User: The target is a bacterial VOC family protein, and the binder is a nanobody.

Target sequence: MIRGFDHIVLTVSDPEATAAFYDRALGLPMLRQGGRLAMACGSQKINLHRAGAEIVPHAARPTPGGADFCLRASCPLDAVIRRLEEAGVALEMGPVQRSGALGSMQSVYFRDLDGNLVEIADYQGID

Starting binder sequence: QVQLQESGGGLVQAGGSLRLSCAASGSGFRLLPVGWYRQAPGKEREFVAAIYLSGYTNYADSVKGRFTISRDNAKNTVYLQMNSLKPEDTAVYYCAVIVLTGSIGSYWGQGTQVTVSS

In silico complex, binder last:
């Protein structure tokens, strides 16, 4: 009945700055339609709501910095780490071994502009 | 571009306190995460504390409970209150921001020396 995620929503302090951050840090393209911002992520997207001006309907407690999520890398984790370093983004943790939805994986963690926790996972040989 | 000015360093006895300031100026500056880092002679630069746009703060384990980061948006200044200082805290302290307007990169101040004598 359900195939997976289509999109999630982040409530953020500054949608334009957030989209620019993810483009620089991870290469996620900005999507702009009808004055709304999103970031493309594989066959999915991440929609952005401005804190205090959230689009209805929205989460019961739309909170900047309240997200904790994992994205799958399509390249070796070393390349992700190098891009983060070039963007001036420090790792909070990793590389470390984790258990993900598809089994064992290697992960790194960093924070975005609002302090959302972002994990990048590499399943090494699964993609 | 963004210009960063650190101040407040100096010589202090162990158990003492200092407050570091990081004032940001320049065109195109936006509210961005501000971090404090430190580097002791012959050692790698290490993370100390950060404050995010949401107001979330994060600290290295070695400074938790002793250091407090805060922001004064009216003065466009970020502070690091350092209490219960130890000789191990001796280092050059740098503030850093990530600038997203027109360019990618970290901006670092020139650093301020903190020396904690036993």
């Amino acid at each position: 009945m359900i195939r997976g995620f289509d999109h999630i929503v982040l409530t953020v302090s500054d949608p334009e700055a957030t989209a620019a951050f993810y483009d620089r840090a991870l290469g996620l393209p900005m999507l702009r339609q009808g004055g709304r911002l999103a970031m493309a992520c594989g066959s999915q997207k991440i929609n952005l709501h401005r804190a205090g001006a959230e689009i209805v309907p929205h989460a019961a407690r739309p909170t900047p910095g309240g997200a904790d999520f994992c994205l799958r890398a399509s390249c070796p984790l070393d390349a992700v780490i190098r891009r983060l370093e070039e963007a001036g983004v420090a790792l909070e943790m990793g590389p470390v071994q984790r258990s993900g939805a598809l089994g064992s994986m290697q992960s790194v963690y960093f924070r975005d502009l609002d302090g959302n926790l972002v994990e990048i996972a590499d399943y090494q040989g699964i993609d | 571009q963004v210009q960063l000015q650190e101040s407040g360093g100096g010589l202090v006895q162990a158990g003492g306190s200092l407050r570091l300031s990081c004032a940001a100026s320049g065109s195109g500056f936006r509210l961005l995460p501000v971090g404090w880092y430190r580097q002791a002679p012959g050692k790698e630069r290490e993370f100390v504390a950060a404050i995010y746009l949401s107001g979330y703060t994060n600290y290295a384990d070695s400074v938790k409970g002793r250091f407090t980061i805060s922001r004064d948006n009216a003065k466009n200044t970020v502070y690091l209150q350092m209490n219960s200082l130890k000789p191990e805290d001796t280092a050059v302290y740098y503030c850093a921001v990530i600038v997203l307007t027109g360019s990618i990169g970290s901006y670092w101040g020139q650093g301020t020396q903190v020396t904690v004598s036993s």

Advisor: None of these binders has been made or tested, so every structure and binding effect here is a prediction.

User: Numbering each chain sequentially, does the binder become less sticky with asparagine in place of its Ser54 and leucine in place of its Val99?

Advisor: Yes, it is predicted to be far less sticky. Ser54, in CDR2, rests against the target's Pro64 and hydrogen-bonds with Asp114, while the backbone of Val99, in CDR3, bonds to the target's Arg24. The variant cannot be placed reliably on the target, and neither substitution can be singled out. The starting sequence remains the working design.

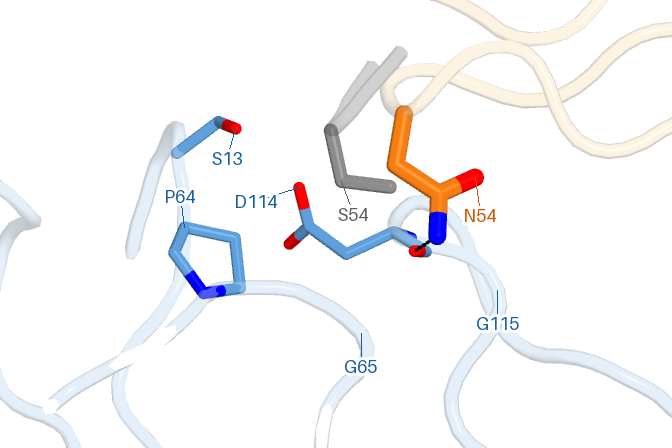
Asparagine in place of Ser54 near the target's Pro64 and Asp114, with the old side chain gray, the new one orange and target residues blue. Each close-up shows one of several predicted models, with close polar atoms joined by dashes; a bond that most other predictions lack is treated as absent in the text.

User: Suppose phenylalanine replaces Pro33 and leucine replaces Ile98. What happens to binding?

Advisor: It would probably weaken sharply. Pro33, in CDR1, lies against the target's Leu113, and Ile98, in CDR3, only grazes the patch around Arg24 and Val89. No dependable binding arrangement emerges for the variant, so contacts cannot explain the loss. Both substitutions are dropped.

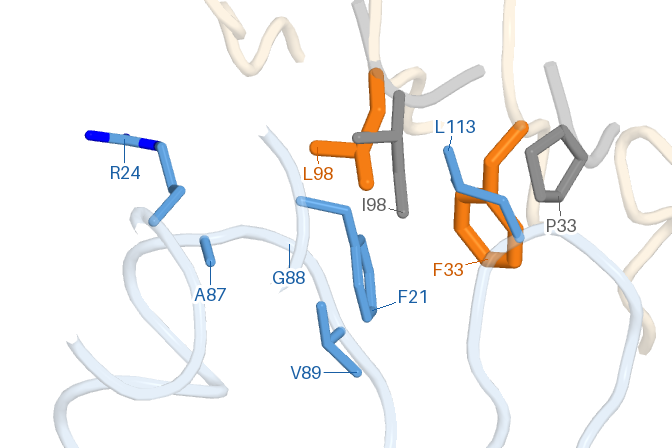
Phenylalanine in place of Pro33 and leucine in place of Ile98, with the target's Phe21, Arg24, Val89 and Leu113.

User: Classify tryptophan in place of Ile98 together with serine in place of Thr101: enhancing, neutral or detrimental?

Advisor: Enhancing, by prediction. Where isoleucine hardly reaches, tryptophan settles against the target's Phe21, Arg24, Ala87, Gly88, Val89 and Leu113, and hydrogen-bonds to the Ala87 backbone. A broad ring plausibly suits this largely nonpolar patch. Position 101 has no lasting contact either way, and the binder's Tyr56 loses its hydrogen bond to the target's Arg111. The gain belongs to the pair, and this becomes the working design.

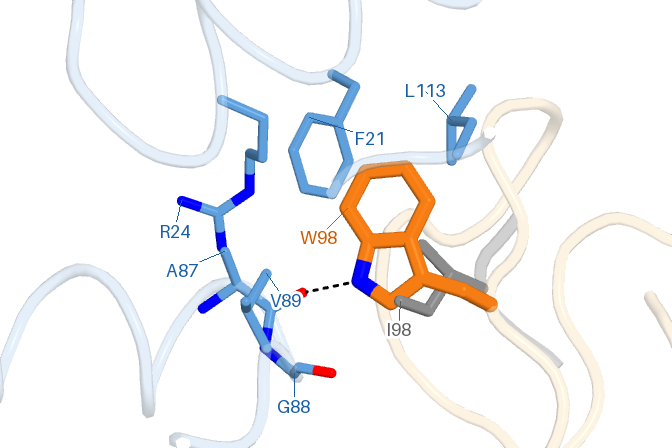
Tryptophan in place of Ile98, with the target's Phe21, Arg24, Ala87, Val89 and Leu113.

User: Is the binder less sticky with threonine in place of Val99 and phenylalanine in place of Leu100?

Advisor: Yes, less sticky in the prediction. In the working design, Val99 has no persistent target contact, and threonine adds none. Leu100 touches the target's helical Ala17, and phenylalanine reaches Ala20 as well. That wider contact does not account for the decline, and neither substitution is kept.

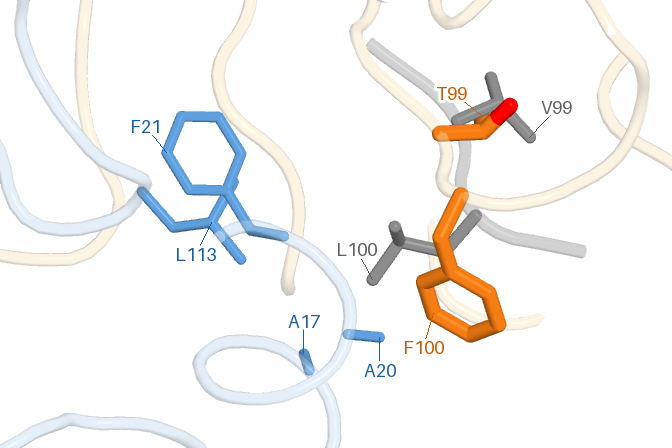
Threonine in place of Val99 and phenylalanine in place of Leu100, with the target's Ala17, Ala20, Phe21 and Leu113.

User: What would glutamine in place of Pro33 do to binding?

Advisor: It would likely improve it. Glutamine leans on the target's Leu113 as proline does, but other contacts shift. The binder's framework Tyr37 meets Ala90, its Ile104 meets Leu113, and its Ser106 bonds to the Gly88 backbone. Meanwhile, its Tyr56 leaves Arg111 and its Leu100 leaves Ala17. Removing proline's rigid ring may let the binder seat differently. Gln33 joins the working design.

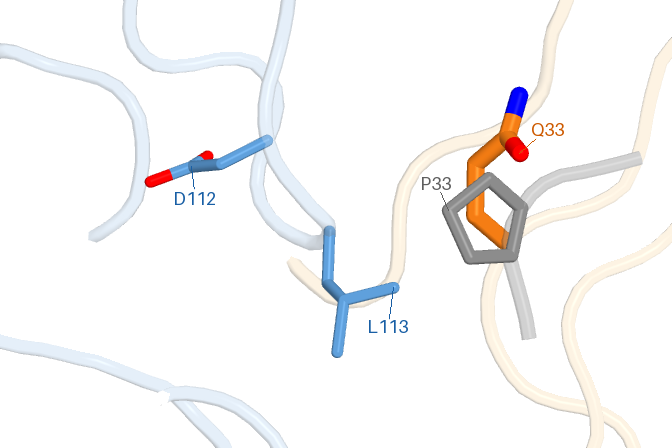
Glutamine in place of Pro33, with the target's Asp112 and Leu113.

User: How would you classify the effect on affinity of tyrosine in place of Arg30?

Advisor: Detrimental, as modelled. Arg30, in CDR1, forms a salt bridge with the target's Asp14, whereas tyrosine finds no stable partner. An uncharged ring cannot replace that charge pairing, which probably explains the loss. Arg30 stays.

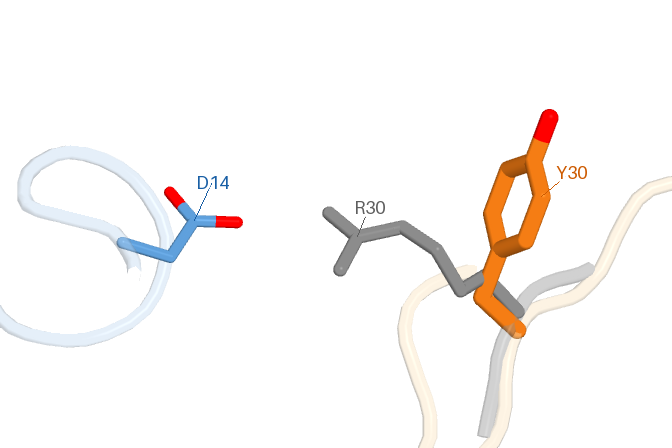
Tyrosine in place of Arg30, with the target's Asp14.

User: Does phenylalanine in place of Tyr52 make the binder less sticky?

Advisor: Yes, weaker binding is expected. Either ring at this CDR2 position lies along the target's Arg111, Leu113, Asp114 and Gly115, but with phenylalanine the binder's Gln33 loses touch with Leu113. The tyrosine hydroxyl may suit these partly charged surroundings, though no hydrogen bond from it to the target is evident. Tyr52 is retained.

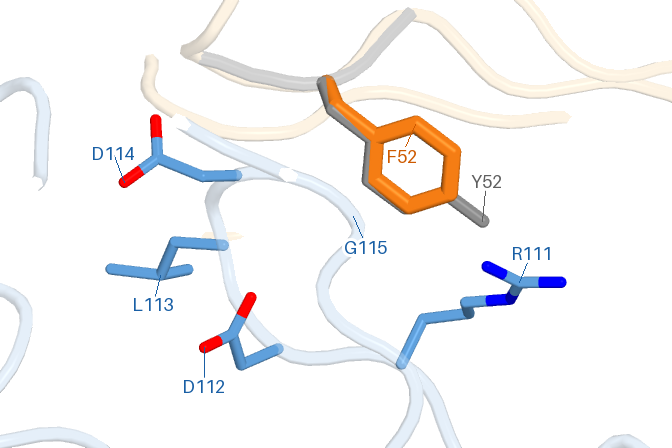
Phenylalanine in place of Tyr52, with the target's stretch from Arg111 to Gly115.

User: Suppose threonine is introduced in place of Ser54. What follows?

Advisor: Binding would probably weaken a great deal. Threonine still touches the target's Pro64 and Asp114 and bonds to the Asp114 backbone, but the hydrogen bond from its own backbone to Asp114 disappears. The binder's Gln33 also leaves Leu113 and its Ile104 leaves Arg24, although its Asn58 gains a hydrogen bond to Glu92. The extra methyl group may disturb a close fit. Ser54 stays.

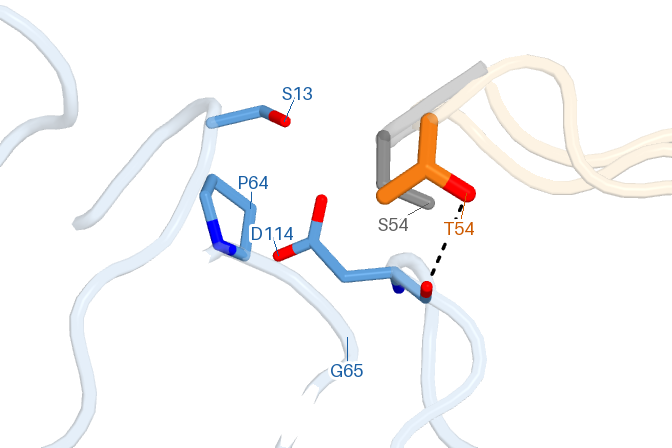
Threonine in place of Ser54, with the target's Ser13, Pro64, Gly65 and Asp114.

User: Is tyrosine in place of Ser106 enhancing, neutral or detrimental?

Advisor: About neutral in the prediction. Tyrosine keeps this CDR3 position against the target's Gly88 but gives up serine's hydrogen bond to that backbone. The binder's Leu32 and Leu100 gain contact with Ala17, while its Tyr37 loses Ala90 and its Ile104 loses Leu113. These changes may roughly cancel, and the working design keeps serine.

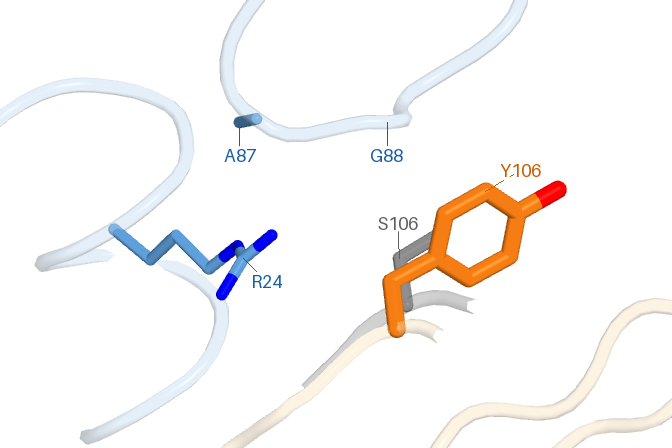
Tyrosine in place of Ser106, with the target's Arg24, Ala87 and Gly88.

User: With glutamate in place of Trp98, does the binder lose stickiness?

Advisor: Yes, the computed loss is large. Glutamate forms a salt bridge with the target's Arg24 and still touches Phe21 and Leu113, but it no longer covers Gly88 and Val89, and the binder's Ile104 stops resting on Arg24. New hydrogen bonds from the binder's Asn58 and Ser106 do not compensate. This patch appears to favor broad nonpolar coverage over charge pairing, so Trp98 remains.

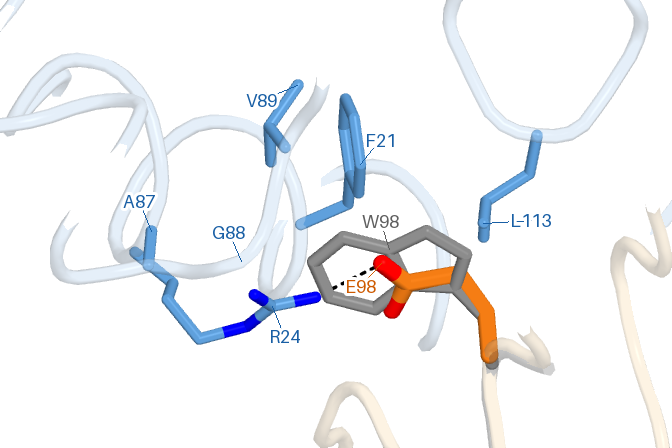
Glutamate in place of Trp98, with the target's Phe21, Arg24, Gly88, Val89 and Leu113.

User: What would happen with lysine in place of Ser54?

Advisor: Binding would likely be much weaker. A positive charge might seem a match for the target's Asp114, yet lysine touches only Pro64 and loses all of serine's contact with Asp114. As with threonine, the site seems to need serine's compact hydrogen-bonding geometry. The substitution is discarded.

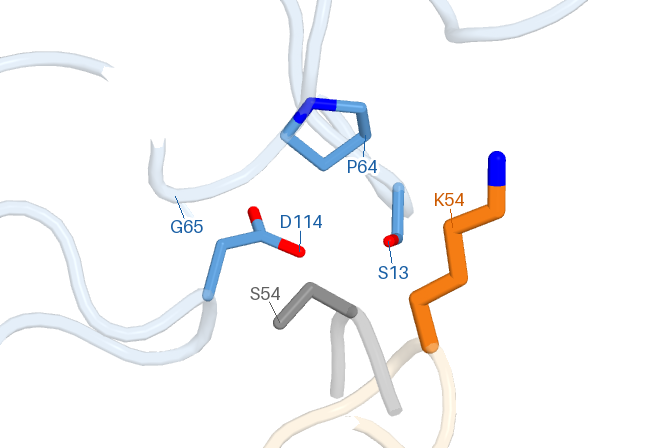
Lysine in place of Ser54, with the target's Ser13, Pro64, Gly65 and Asp114.

User: Classify glycine in place of Ser54 combined with alanine in place of Trp98.

Advisor: Predicted to be strongly detrimental. The pair removes the hydroxyl beside the target's Asp114 and the ring covering Phe21, Arg24 and Val89. The modelled complex is too uncertain to show new contacts, and the loss cannot be divided between the substitutions. The working design is unchanged.

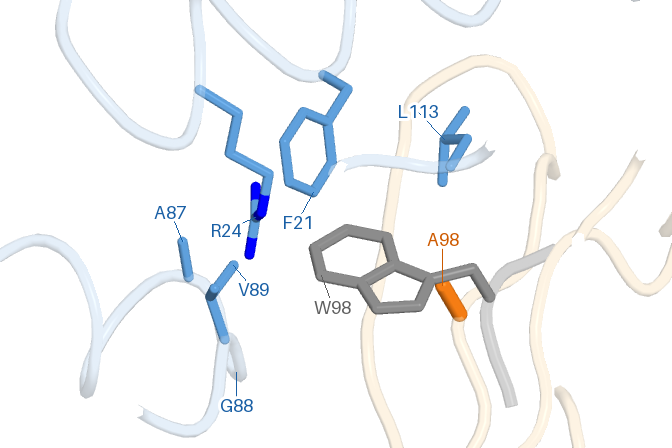
Alanine in place of Trp98, with the target's Phe21, Arg24, Val89 and Leu113.

User: Would leucine in place of Gly105 leave the binder less sticky?

Advisor: Yes, according to the prediction. Both residues merely brush the target's Arg24, but the binder's neighboring Ile104 shifts toward Ala17, losing contact with Phe21 and Arg24 along with its backbone hydrogen bond to Arg24. Glycine may permit a CDR3 shape that holds Ile104 in position. Gly105 is kept.

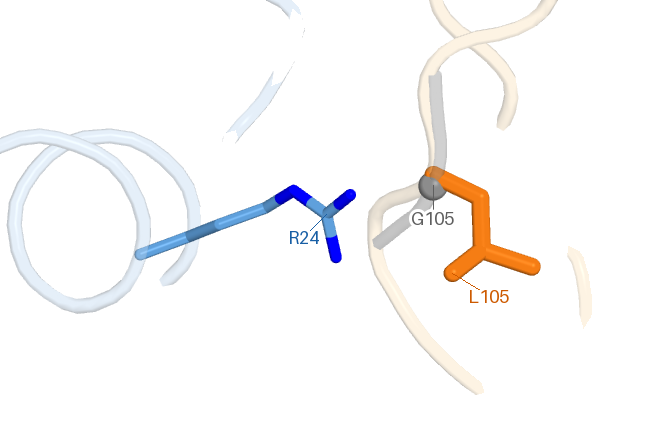
Leucine in place of Gly105, with the target's Arg24.

User: Suppose lysine goes in place of Asn58. How does binding respond?

Advisor: It would likely improve. Asn58, in CDR2, has only glancing contact with the target's Glu92 and Arg111, and lysine just skims Glu92. Elsewhere, the binder's Leu32 gains Ala17 and its Ile104 loses Leu113. Attraction to the negative Glu92 may help, but no salt bridge appears, so the contacts leave the gain largely unexplained. Lys58 enters the working design.

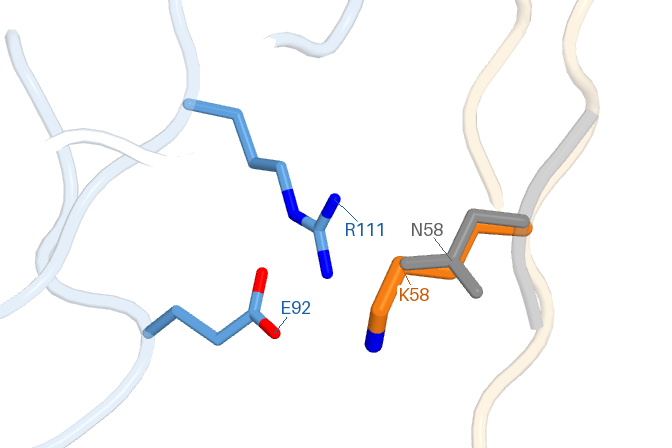
Lysine in place of Asn58, with the target's Glu92 and Arg111.

User: How does leucine in place of Arg30 classify?

Advisor: Markedly detrimental to predicted affinity. Leucine scarcely reaches the target's Asp14, and the salt bridge is gone. The binder's Lys58 now pairs with Glu92, but also sits near the like-charged Arg111. Together with the tyrosine result, this suggests that the positive charge at position 30 matters. Arg30 is retained.

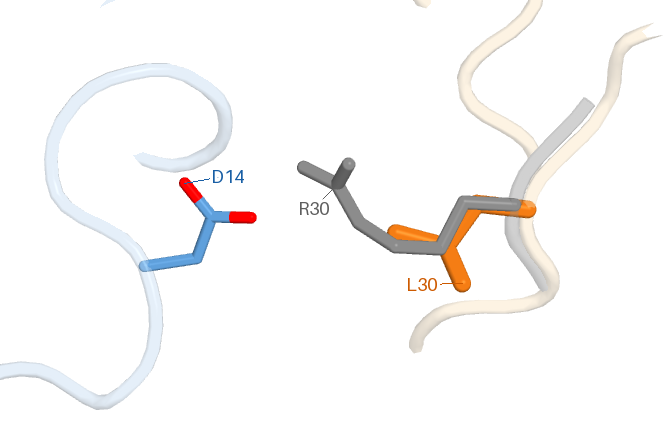
Leucine in place of Arg30, with the target's Asp14.

User: Which design is best overall, and what does this target want?

Advisor: The best carries Gln33, Lys58, Trp98 and Ser101. It is predicted to bind far better than the start, with a confidently modelled interface.

Final binder sequence: QVQLQESGGGLVQAGGSLRLSCAASGSGFRLLQVGWYRQAPGKEREFVAAIYLSGYTKYADSVKGRFTISRDNAKNTVYLQMNSLKPEDTAVYYCAVWVLSGSIGSYWGQGTQVTVSS

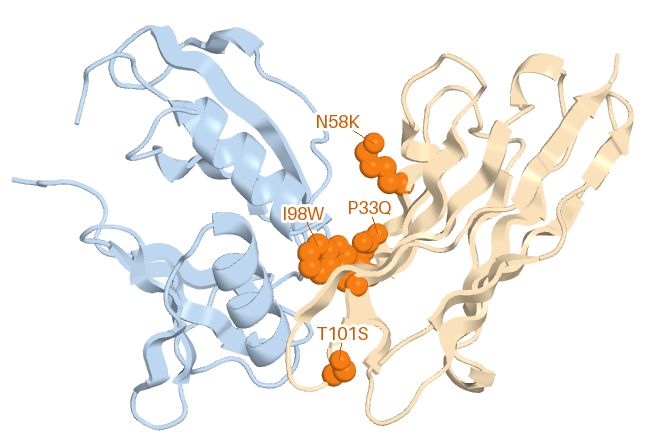
The final complex, with the target pale blue, the binder pale orange and side chains that differ from the start as orange spheres.

The predictions favor a large aromatic side chain at binder position 98, covering the target's Phe21, Arg24, Gly88, Val89 and Leu113. They favor serine at 54 for hydrogen bonding with Asp114, and arginine at 30 opposite Asp14. Tyrosine is preferred at 52, alongside Leu53, which bonds backbone to backbone with the target's Leu113. Glycine at 105 seems to help Ile104 lie against the target's helix at Phe21 and Arg24. Glutamine at 33 and lysine at 58 help for less certain reasons, while 106 accepts serine or tyrosine.

The predictions argue against enlarging Ser54, removing the charge at 30, stripping the hydroxyl from Tyr52, putting bulk at 105, or trading the ring of Trp98 for a salt bridge.